The surface this antibody covered lay on a bacterial acylphosphatase, where the end of a helix ran into a loop. It offered a mixture of hydrophobic side chains, charged groups and exposed backbone.

The target's sequence was: MKAIRLTISGRVQNVGYRRWFENQANKLGVKGYVKNLDTGDVEALVIGEETTLNILIEHGYIGPLRAEVQNIQQKEIVQFIEYTDFKMLR

The binder, an antibody Fv, started as: VH: QVELVQSGAEVKKPGESLKISCKGSGYNIKYMVIGWVRQAPGKGLEWMGEIRFLDLKIEYSPSFQGQVTISADKSISTAYLQWSSLKASDTAMYYCARVKPLVNIPQYWGQGTLVTVSS VL: DIALTQPASVSGSPGQSITISCTGTSSDSVSIDSVSWYQQHPGKAPKLMIYEASKRYSGVSNRFSGSKSGNTASLTISGLQAEDEADYYCSSYDSILKITVFGGGTKLTVL

Co-folded model of the target and the binder:
């Protein structure tokens, strides 16, 4: 089990990215959240098995049709935070 | 900004070879998928095949398998469509399109390359 | 060999609504649920209008709408305008052949 914080940049707000990401995470059984940042980026916390998280991150580079992802910065989080689901936050 | 720029119009004779190009810019090239589309004069759109830049995997439409070569150079973000011996029936407009992975939707299109093959 | 069938032409007068159909004809590998619609003016590249049967692409007028019923997808253009005169193509993905397929195209004439 790993926890990774993702900072997702590009044309990623107001294009359905958070909802799309939530759907991808739920299909893969990944826990955490996705939210917009005031910077224009999207932040996600993703918690799951390493190979599953790698799949989710690859999907994150693609995004929904209207999104244009430029980069995803990854930071492993060593402090365990328990989540029971994956949620889009406001 | 996403953009696909194709090489210029070509006038060729039957039997000559040709390689036309499609350069992508303005987004993550690692995951780029480029398809090629033929449109003969006054006719509809025909999907020829596509190349995935991640691993250079190619999928040809059955009608075009063995008729053309699709390739790419990742270092310059460029896909190619190539004939070893042109026929008059190859006269058409050729478009490249960037396909959105996973959903497989041609989303962005080049301006087209007109290829004319006549004696 | 075409998995998607469109009428060759349709016509309408300014201000009217018209509908262009796209019917799956022969393959379990082509889903009407994932149909896209393209507009092509003469000498120009196709432009994506509708995707996933009913979702409008960025910058596309709300006069354009997509729908599906049974094995048929439909593109509806309301408030028809002269600039809508173009060729229209439906498209989907063939999951067995792993390629995009296009319908034969429909020429829309605005009278």
């Amino acid at each position: 089990m790993k926890a990774i914080r993702l900072t997702i940049s590009g044309r990623v707000q107001n294009v359905g990215y958070r909802r799309w990401f939530e759907n991808q995470a739920n299909k893969l059984g990944v826990k955490g959240y996705v939210k917009n940042l005031d910077t224009g980026d999207v932040e996600a916390l993703v918690i799951g098995e390493e190979t599953t998280l790698n799949i989710l991150i690859e999907h994150g580079y693609i995004g929904p049709l209207r999104a244009e992802v430029q980069n995803i910065q990854q930071k492993e989080i060593v402090q365990f935070i328990e989540y029971t689901d994956f949620k889009m936050l406001r | 900004q996403v953009e696909l720029v194709q090489s210029g119009a070509e006038v060729k004779k039957p039997g000559e070879s040709l390689k036309i190009s499609c350069k992508g810019s303005g987004y993550n090239i690692k995951y780029m998928v480029i398809g090629w589309v033929r449109q003969a004069p006054g006719k509809g759109l025909e999907w020829m095949g596509e190349i995935r830049f991640l691993d250079l995997k190619i999928e040809y439409s059955p009608s075009f398998q063995g008729q053309v070569t699709i390739s790419a150079d990742k270092s310059i973000s460029t896909a190619y469509l190539q004939w070893s011996s042109l026929k008059a029936s190859d006269t058409a407009m050729y478009y490249c399109a960037r396909v959105k992975p996973l959903v497989n939707i041609p989303q962005y299109w080049g301006q087209g390359t007109l290829v004319t093959v006549s004696s | 060999d075409i998995a998607l069938t469109q009428p060759a032409s349709v016509s309408g007068s300014p201000g009217q609504s018209i509908t262009i159909s796209c019917t799956g004809t022969s393959s379990d590998s082509v889903s009407i649920d994932s149909v896209s619609w393209y507009q092509q003016h003469p000498g120009k590249a196709p432009k994506l209008m509708i995707y996933e049967a009913s979702k409008r692409y960025s910058g596309v007028s709300n006069r354009f709408s997509g729908s599906k019923s049974g094995n048929t997808a439909s593109l509806t253009i309301s408030g028809l305008q002269a600039e809508d005169e173009a060729d229209y193509y439906c498209s989907s993905y063939d999951s067995i052949l792993k390629i995009t397929v296009f319908g034969g195209g429909t020429k829309l004439t605005v009278l």

All the structures and binding effects here came from computer prediction, and none was measured in an experiment. Binder residues carry H: or L: for the heavy or light chain, numbered sequentially along each, and residues without a prefix belong to the target.

The first variant, H:P101L + H:L102V, scored far below the starting design. Both positions sat in CDR-H3, the third heavy-chain binding loop, where H:P101 had rested on I62 and H:L102 on H59 and I62. The variant could not be placed reliably on the target. Losing proline's rigidity or leucine's reach may have spoiled the fit against the helix.

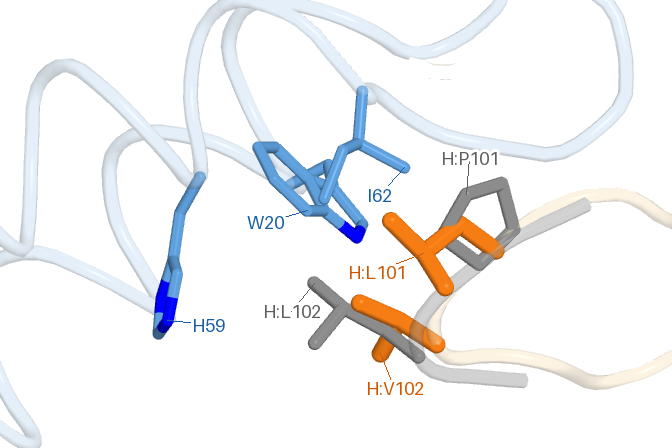
H:P101L + H:L102V near W20, H59 and I62, with old side chains in gray, new ones in orange and target residues in blue. The close-ups each come from a single predicted structure, whose polar contacts are dashed; some don't hold up in repeat predictions, and the text doesn't count them.

The calculation strongly disfavored H:K100V + L:S58E. In CDR-H3, H:K100 had hydrogen-bonded to the backbone of I62, P64 and A67 while lying against I62 and L65, whereas L:S58 in CDR-L2 had only grazed R11 and R66. No dependable complex emerged. Lysine's amino group suits the backbone oxygens exposed where a helix ends, and valine's lack of such a group seemed the likelier problem.

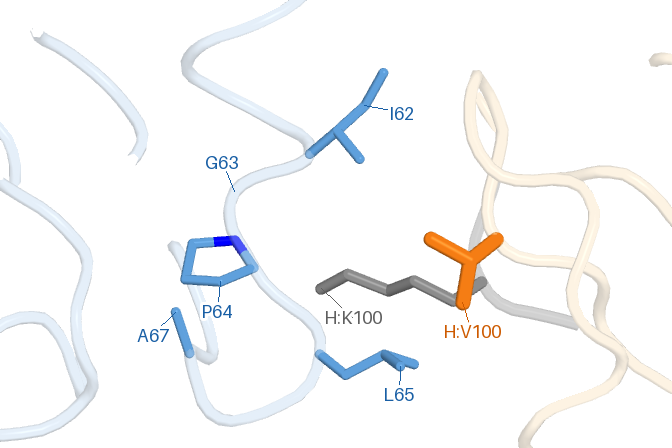
H:K100V beside the target stretch from I62 to A67.

H:Y31H + H:K100P also scored far below the start, with no clear binding position. H:Y31 in CDR-H1 had leaned on Y61, and histidine offered a smaller, more polar ring. Proline removed the lysine's amino group and constrained the loop's backbone. Either substitution could have contributed.

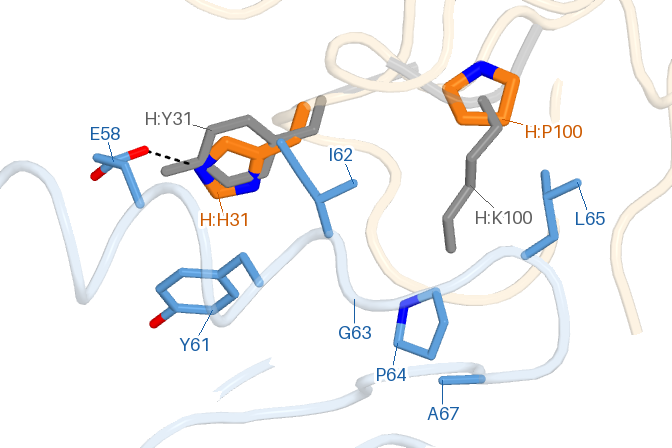
H:Y31H + H:K100P with target residues including Y61, I62, P64 and A67.

Next, H:Q107H + L:Y57F scored about level with the start and was not kept. In CDR-H3, histidine stayed against L65 but lost glutamine's hydrogen bond to its backbone. In CDR-L2, phenylalanine kept the contact with L65 and added R66. Nearby, H:Y108 left E68 and hydrogen-bonded to R11 instead, so gains and losses may have cancelled.

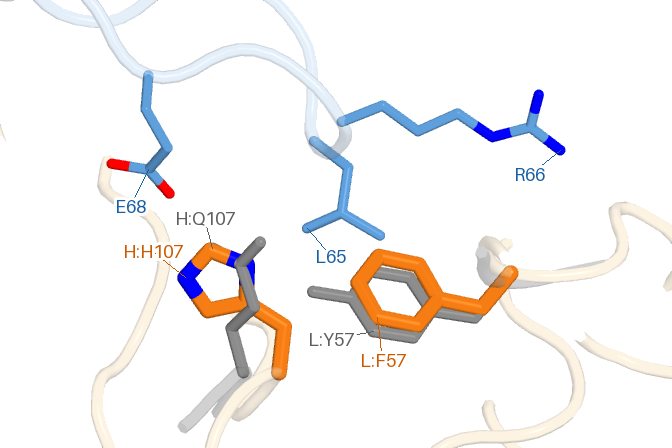
H:Q107H + L:Y57F around L65, R66 and E68.

With H:N28D + H:I105M, the design fell far below the start. H:N28 in CDR-H1 had only brushed Y61 and V69, while H:I105 in CDR-H3 had pressed against L65. A new negative charge near an acidic surface could have hurt, as could a more flexible side chain on L65, but the modelled complex was too uncertain to tell.

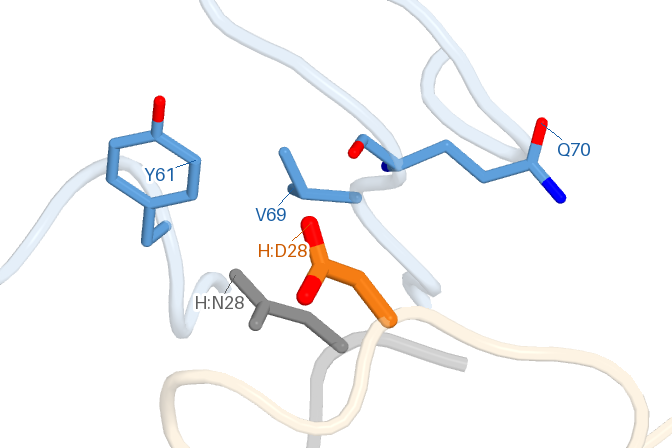
H:N28D near Y61, V69 and Q70.

H:K100S + H:Y108F was heavily disfavored, and its placement was unresolved. Serine was probably too short to reach the backbone that lysine had held. At the end of CDR-H3, phenylalanine also lacked the hydroxyl of H:Y108, which had hydrogen-bonded to E68.

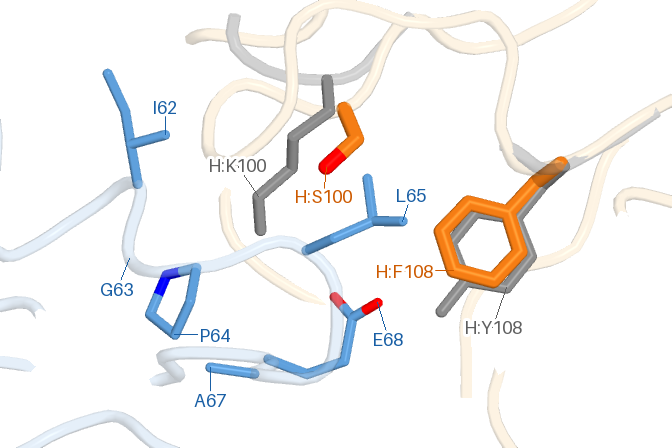
H:K100S + H:Y108F laid onto the earlier design's pose, near I62, P64, A67 and E68.

H:K100M + H:Q107I likewise scored far below the start. Both original side chains had hydrogen-bonded to the target's backbone, and neither replacement could do so. There was no trustworthy structure to inspect, but since methionine approaches lysine in length, the result suggested that reach without polarity was insufficient.

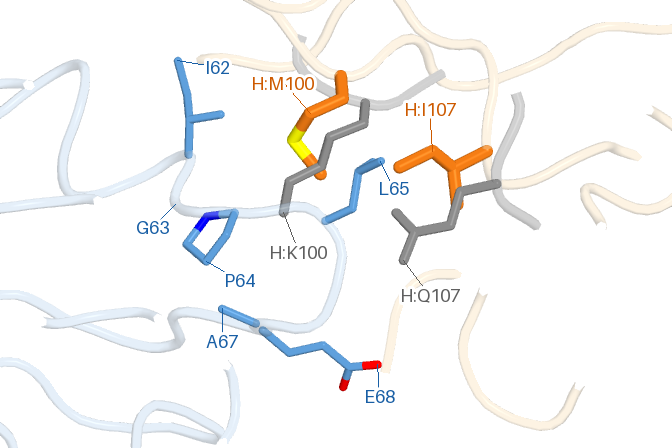
H:K100M + H:Q107I alongside I62, P64, L65 and A67.

The calculation disfavored H:L102Y + H:I105Y by a wide margin. Leucine had fitted against H59 and I62, and isoleucine against L65. The tyrosines may have been too bulky for those places, although their contacts could not be established.

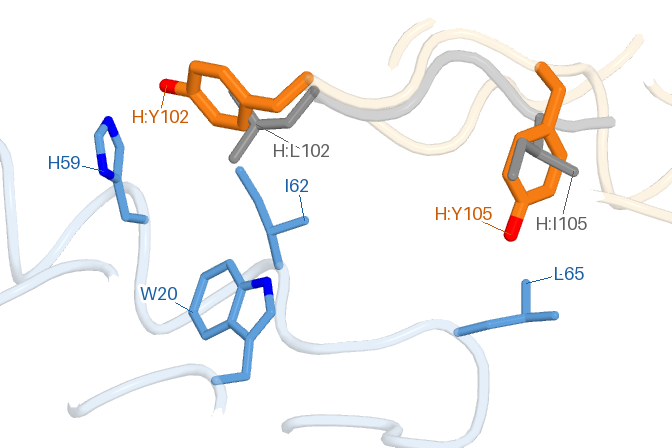
H:L102Y + H:I105Y with W20, H59, I62 and L65.

H:K100M + H:P101L scored far below the start and gave no reliable binding arrangement. It removed both the amino group that had held the target's backbone and the proline ring that had met I62. Each substitution had appeared before with a different partner, so their separate costs remained unknown.

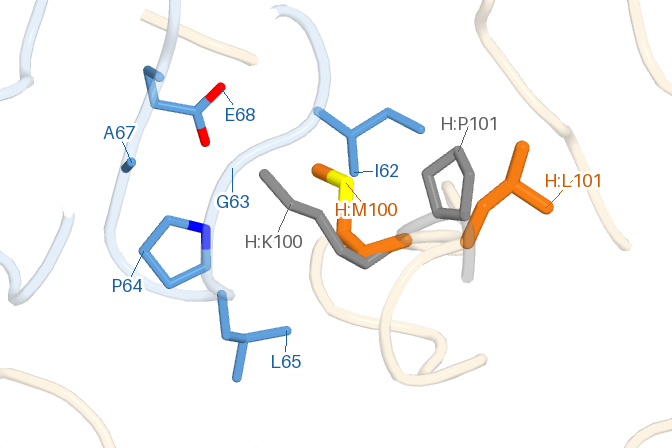
H:K100M + H:P101L superimposed on the earlier design's pose, beside I62, P64 and A67.

H:Y27L + H:L54K scored above the start and became the best design so far. In CDR-H1, H:L27 only grazed E68, as the tyrosine had. In CDR-H2, however, a leucine with no steady contact gave way to a lysine that formed a salt bridge with E58. Elsewhere, H:Y31 gained a hydrogen bond to E58, H:N28 one to the backbone of Q70, and H:K100 a salt bridge with E68. Better charge pairing was a plausible explanation, though neither substitution was tested alone.

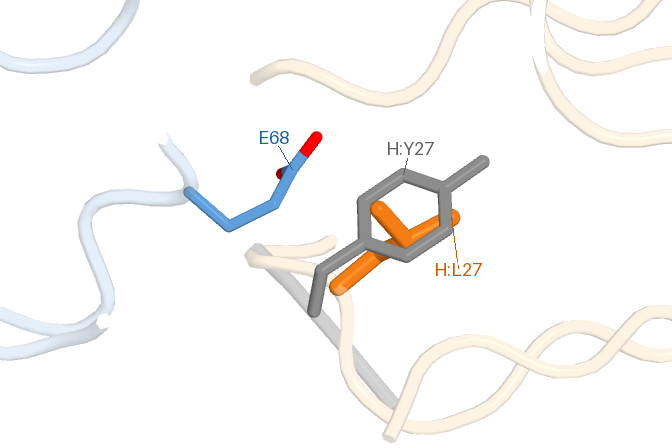
H:Y27L next to E68.

Built on that design, H:G26V + H:V99T was favored and carried forward in turn. H:G26 in CDR-H1 had made a backbone hydrogen bond to Q70, but valine made no lasting contact, and neither residue at H:99 in CDR-H3 steadily touched the target. H:L27 now settled against E68 and H:V103 against L65, while E68 lost its salt bridge with H:K100 and its hydrogen bond with H:Y108. These contacts did not clearly explain the gain.

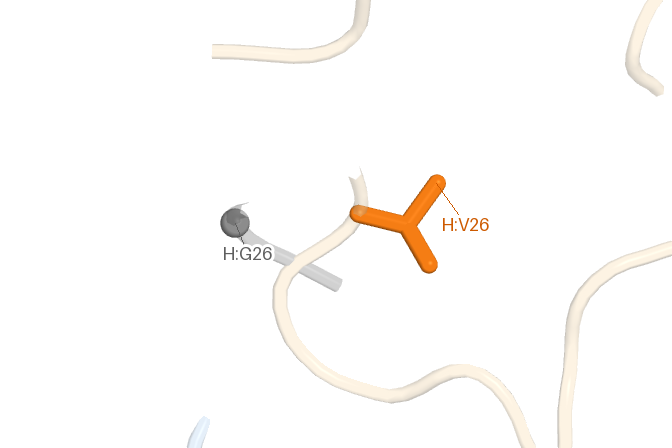
H:G26V, with no target residue close enough to be drawn.

H:L102G + H:V103I scored below the best design so far. Glycine gave up leucine's contacts with H59 and I62, while isoleucine, next along CDR-H3, reached P64 as well as L65. H:N28 gained a hydrogen bond to the backbone of V69, H:K100 exchanged packing on L65 for a bond to its backbone, and H:L27 slipped off E68. Uncovering the helix, or loosening the loop with glycine, probably outweighed the additions.

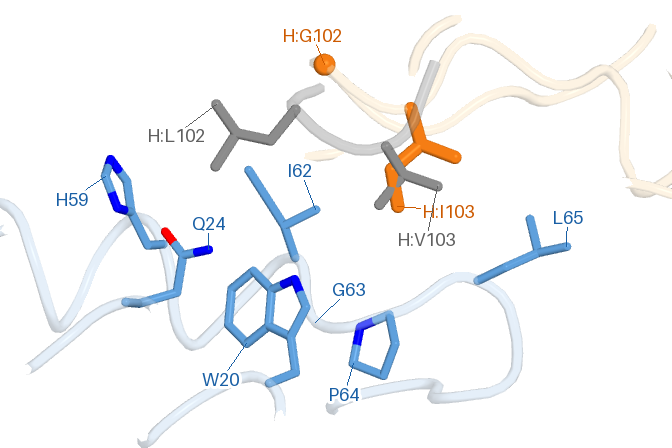
H:L102G + H:V103I near H59, I62, P64 and L65.

The calculation favored H:L27W + H:V103I over the best design so far, and both substitutions were kept. Where leucine had met only E68, tryptophan's broad ring spread across G10, E68 and Q70. Isoleucine again added P64 to its contact with L65. H:N28 gained the bond to the backbone of V69, and H:K100 ceased to lie against L65. Wider surface coverage may have helped at either substituted position.

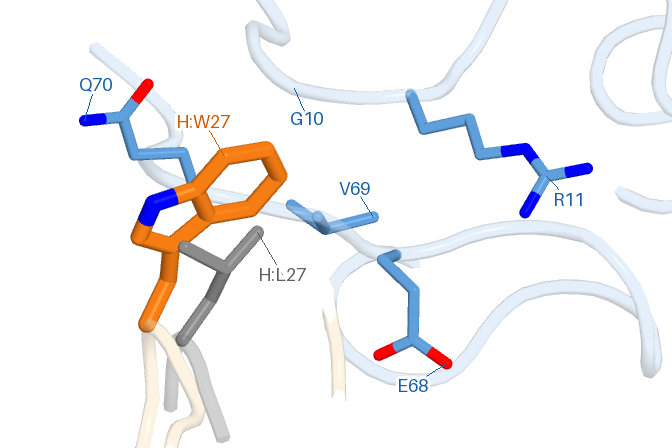
H:L27W among G10, R11, E68, V69 and Q70.

H:W27Y + H:Q107V scored below this updated design. Tyrosine lay against E68, V69 and Q70 but missed G10, and valine still touched L65 without glutamine's bond to its backbone. That bond had been lost without net cost in the H:Q107H variant, which tentatively pointed to the smaller ring, although valine could also have been responsible.

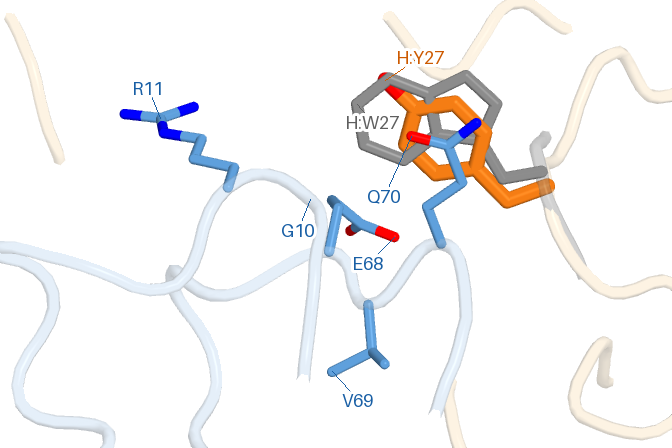
H:W27Y beside G10, E68, V69 and Q70.

H:K100I + H:P101I was strongly disfavored against the best design so far, and no convincing complex was predicted. Isoleucine's side chain could not replace lysine's hydrogen bonds to I62, P64 and A67, and replacing the proline on I62 may also have reshaped the loop.

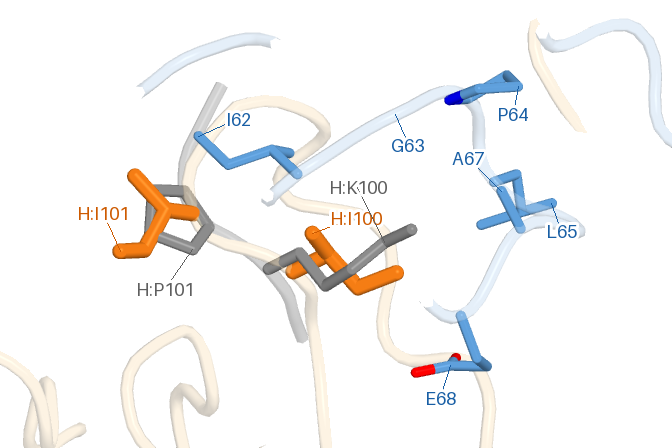
H:K100I + H:P101I laid onto the earlier design's pose, with I62, P64 and A67.

The best design overall therefore carried H:G26V + H:Y27W + H:L54K + H:V99T + H:V103I, and it scored far above the start, with a confidently predicted interface.

Its sequence was: VH: QVELVQSGAEVKKPGESLKISCKGSVWNIKYMVIGWVRQAPGKGLEWMGEIRFKDLKIEYSPSFQGQVTISADKSISTAYLQWSSLKASDTAMYYCARTKPLINIPQYWGQGTLVTVSS VL: DIALTQPASVSGSPGQSITISCTGTSSDSVSIDSVSWYQQHPGKAPKLMIYEASKRYSGVSNRFSGSKSGNTASLTISGLQAEDEADYYCSSYDSILKITVFGGGTKLTVL

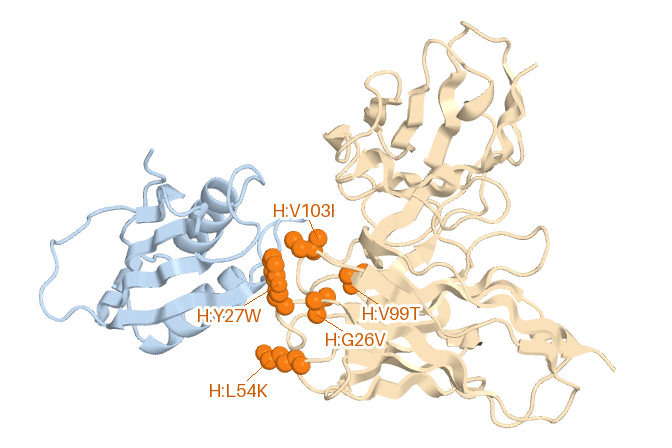
The whole final complex, with the target in pale blue, the binder in pale orange and side chains that differ from the start as orange spheres.

So what did this target want from a binder? The predictions favored lysine at H:100, hydrogen-bonding to the backbone of I62, P64 and A67. Every variant that replaced it scored far lower, though always with a second substitution. Around it, they favored a close hydrophobic fit: proline at H:101 and leucine at H:102 over I62, and isoleucines at H:103 and H:105 over L65, joined there by H:Q107 and the rings of L:Y51 and L:Y57.

Beyond that core, the favored design laid tryptophan at H:27 across G10, E68 and Q70, with H:N28 bonding to the neighboring backbone and H:Y31 meeting E58, Y61 and I62. It also answered acidic residues with positive charge, pairing H:K30 and H:K54 with E58, and H:R98 with E68. As far as paired substitutions could show, the changes to avoid were losing H:K100 or H:P101, shrinking H:L102, and putting bulky rings in place of H:L102 and H:I105.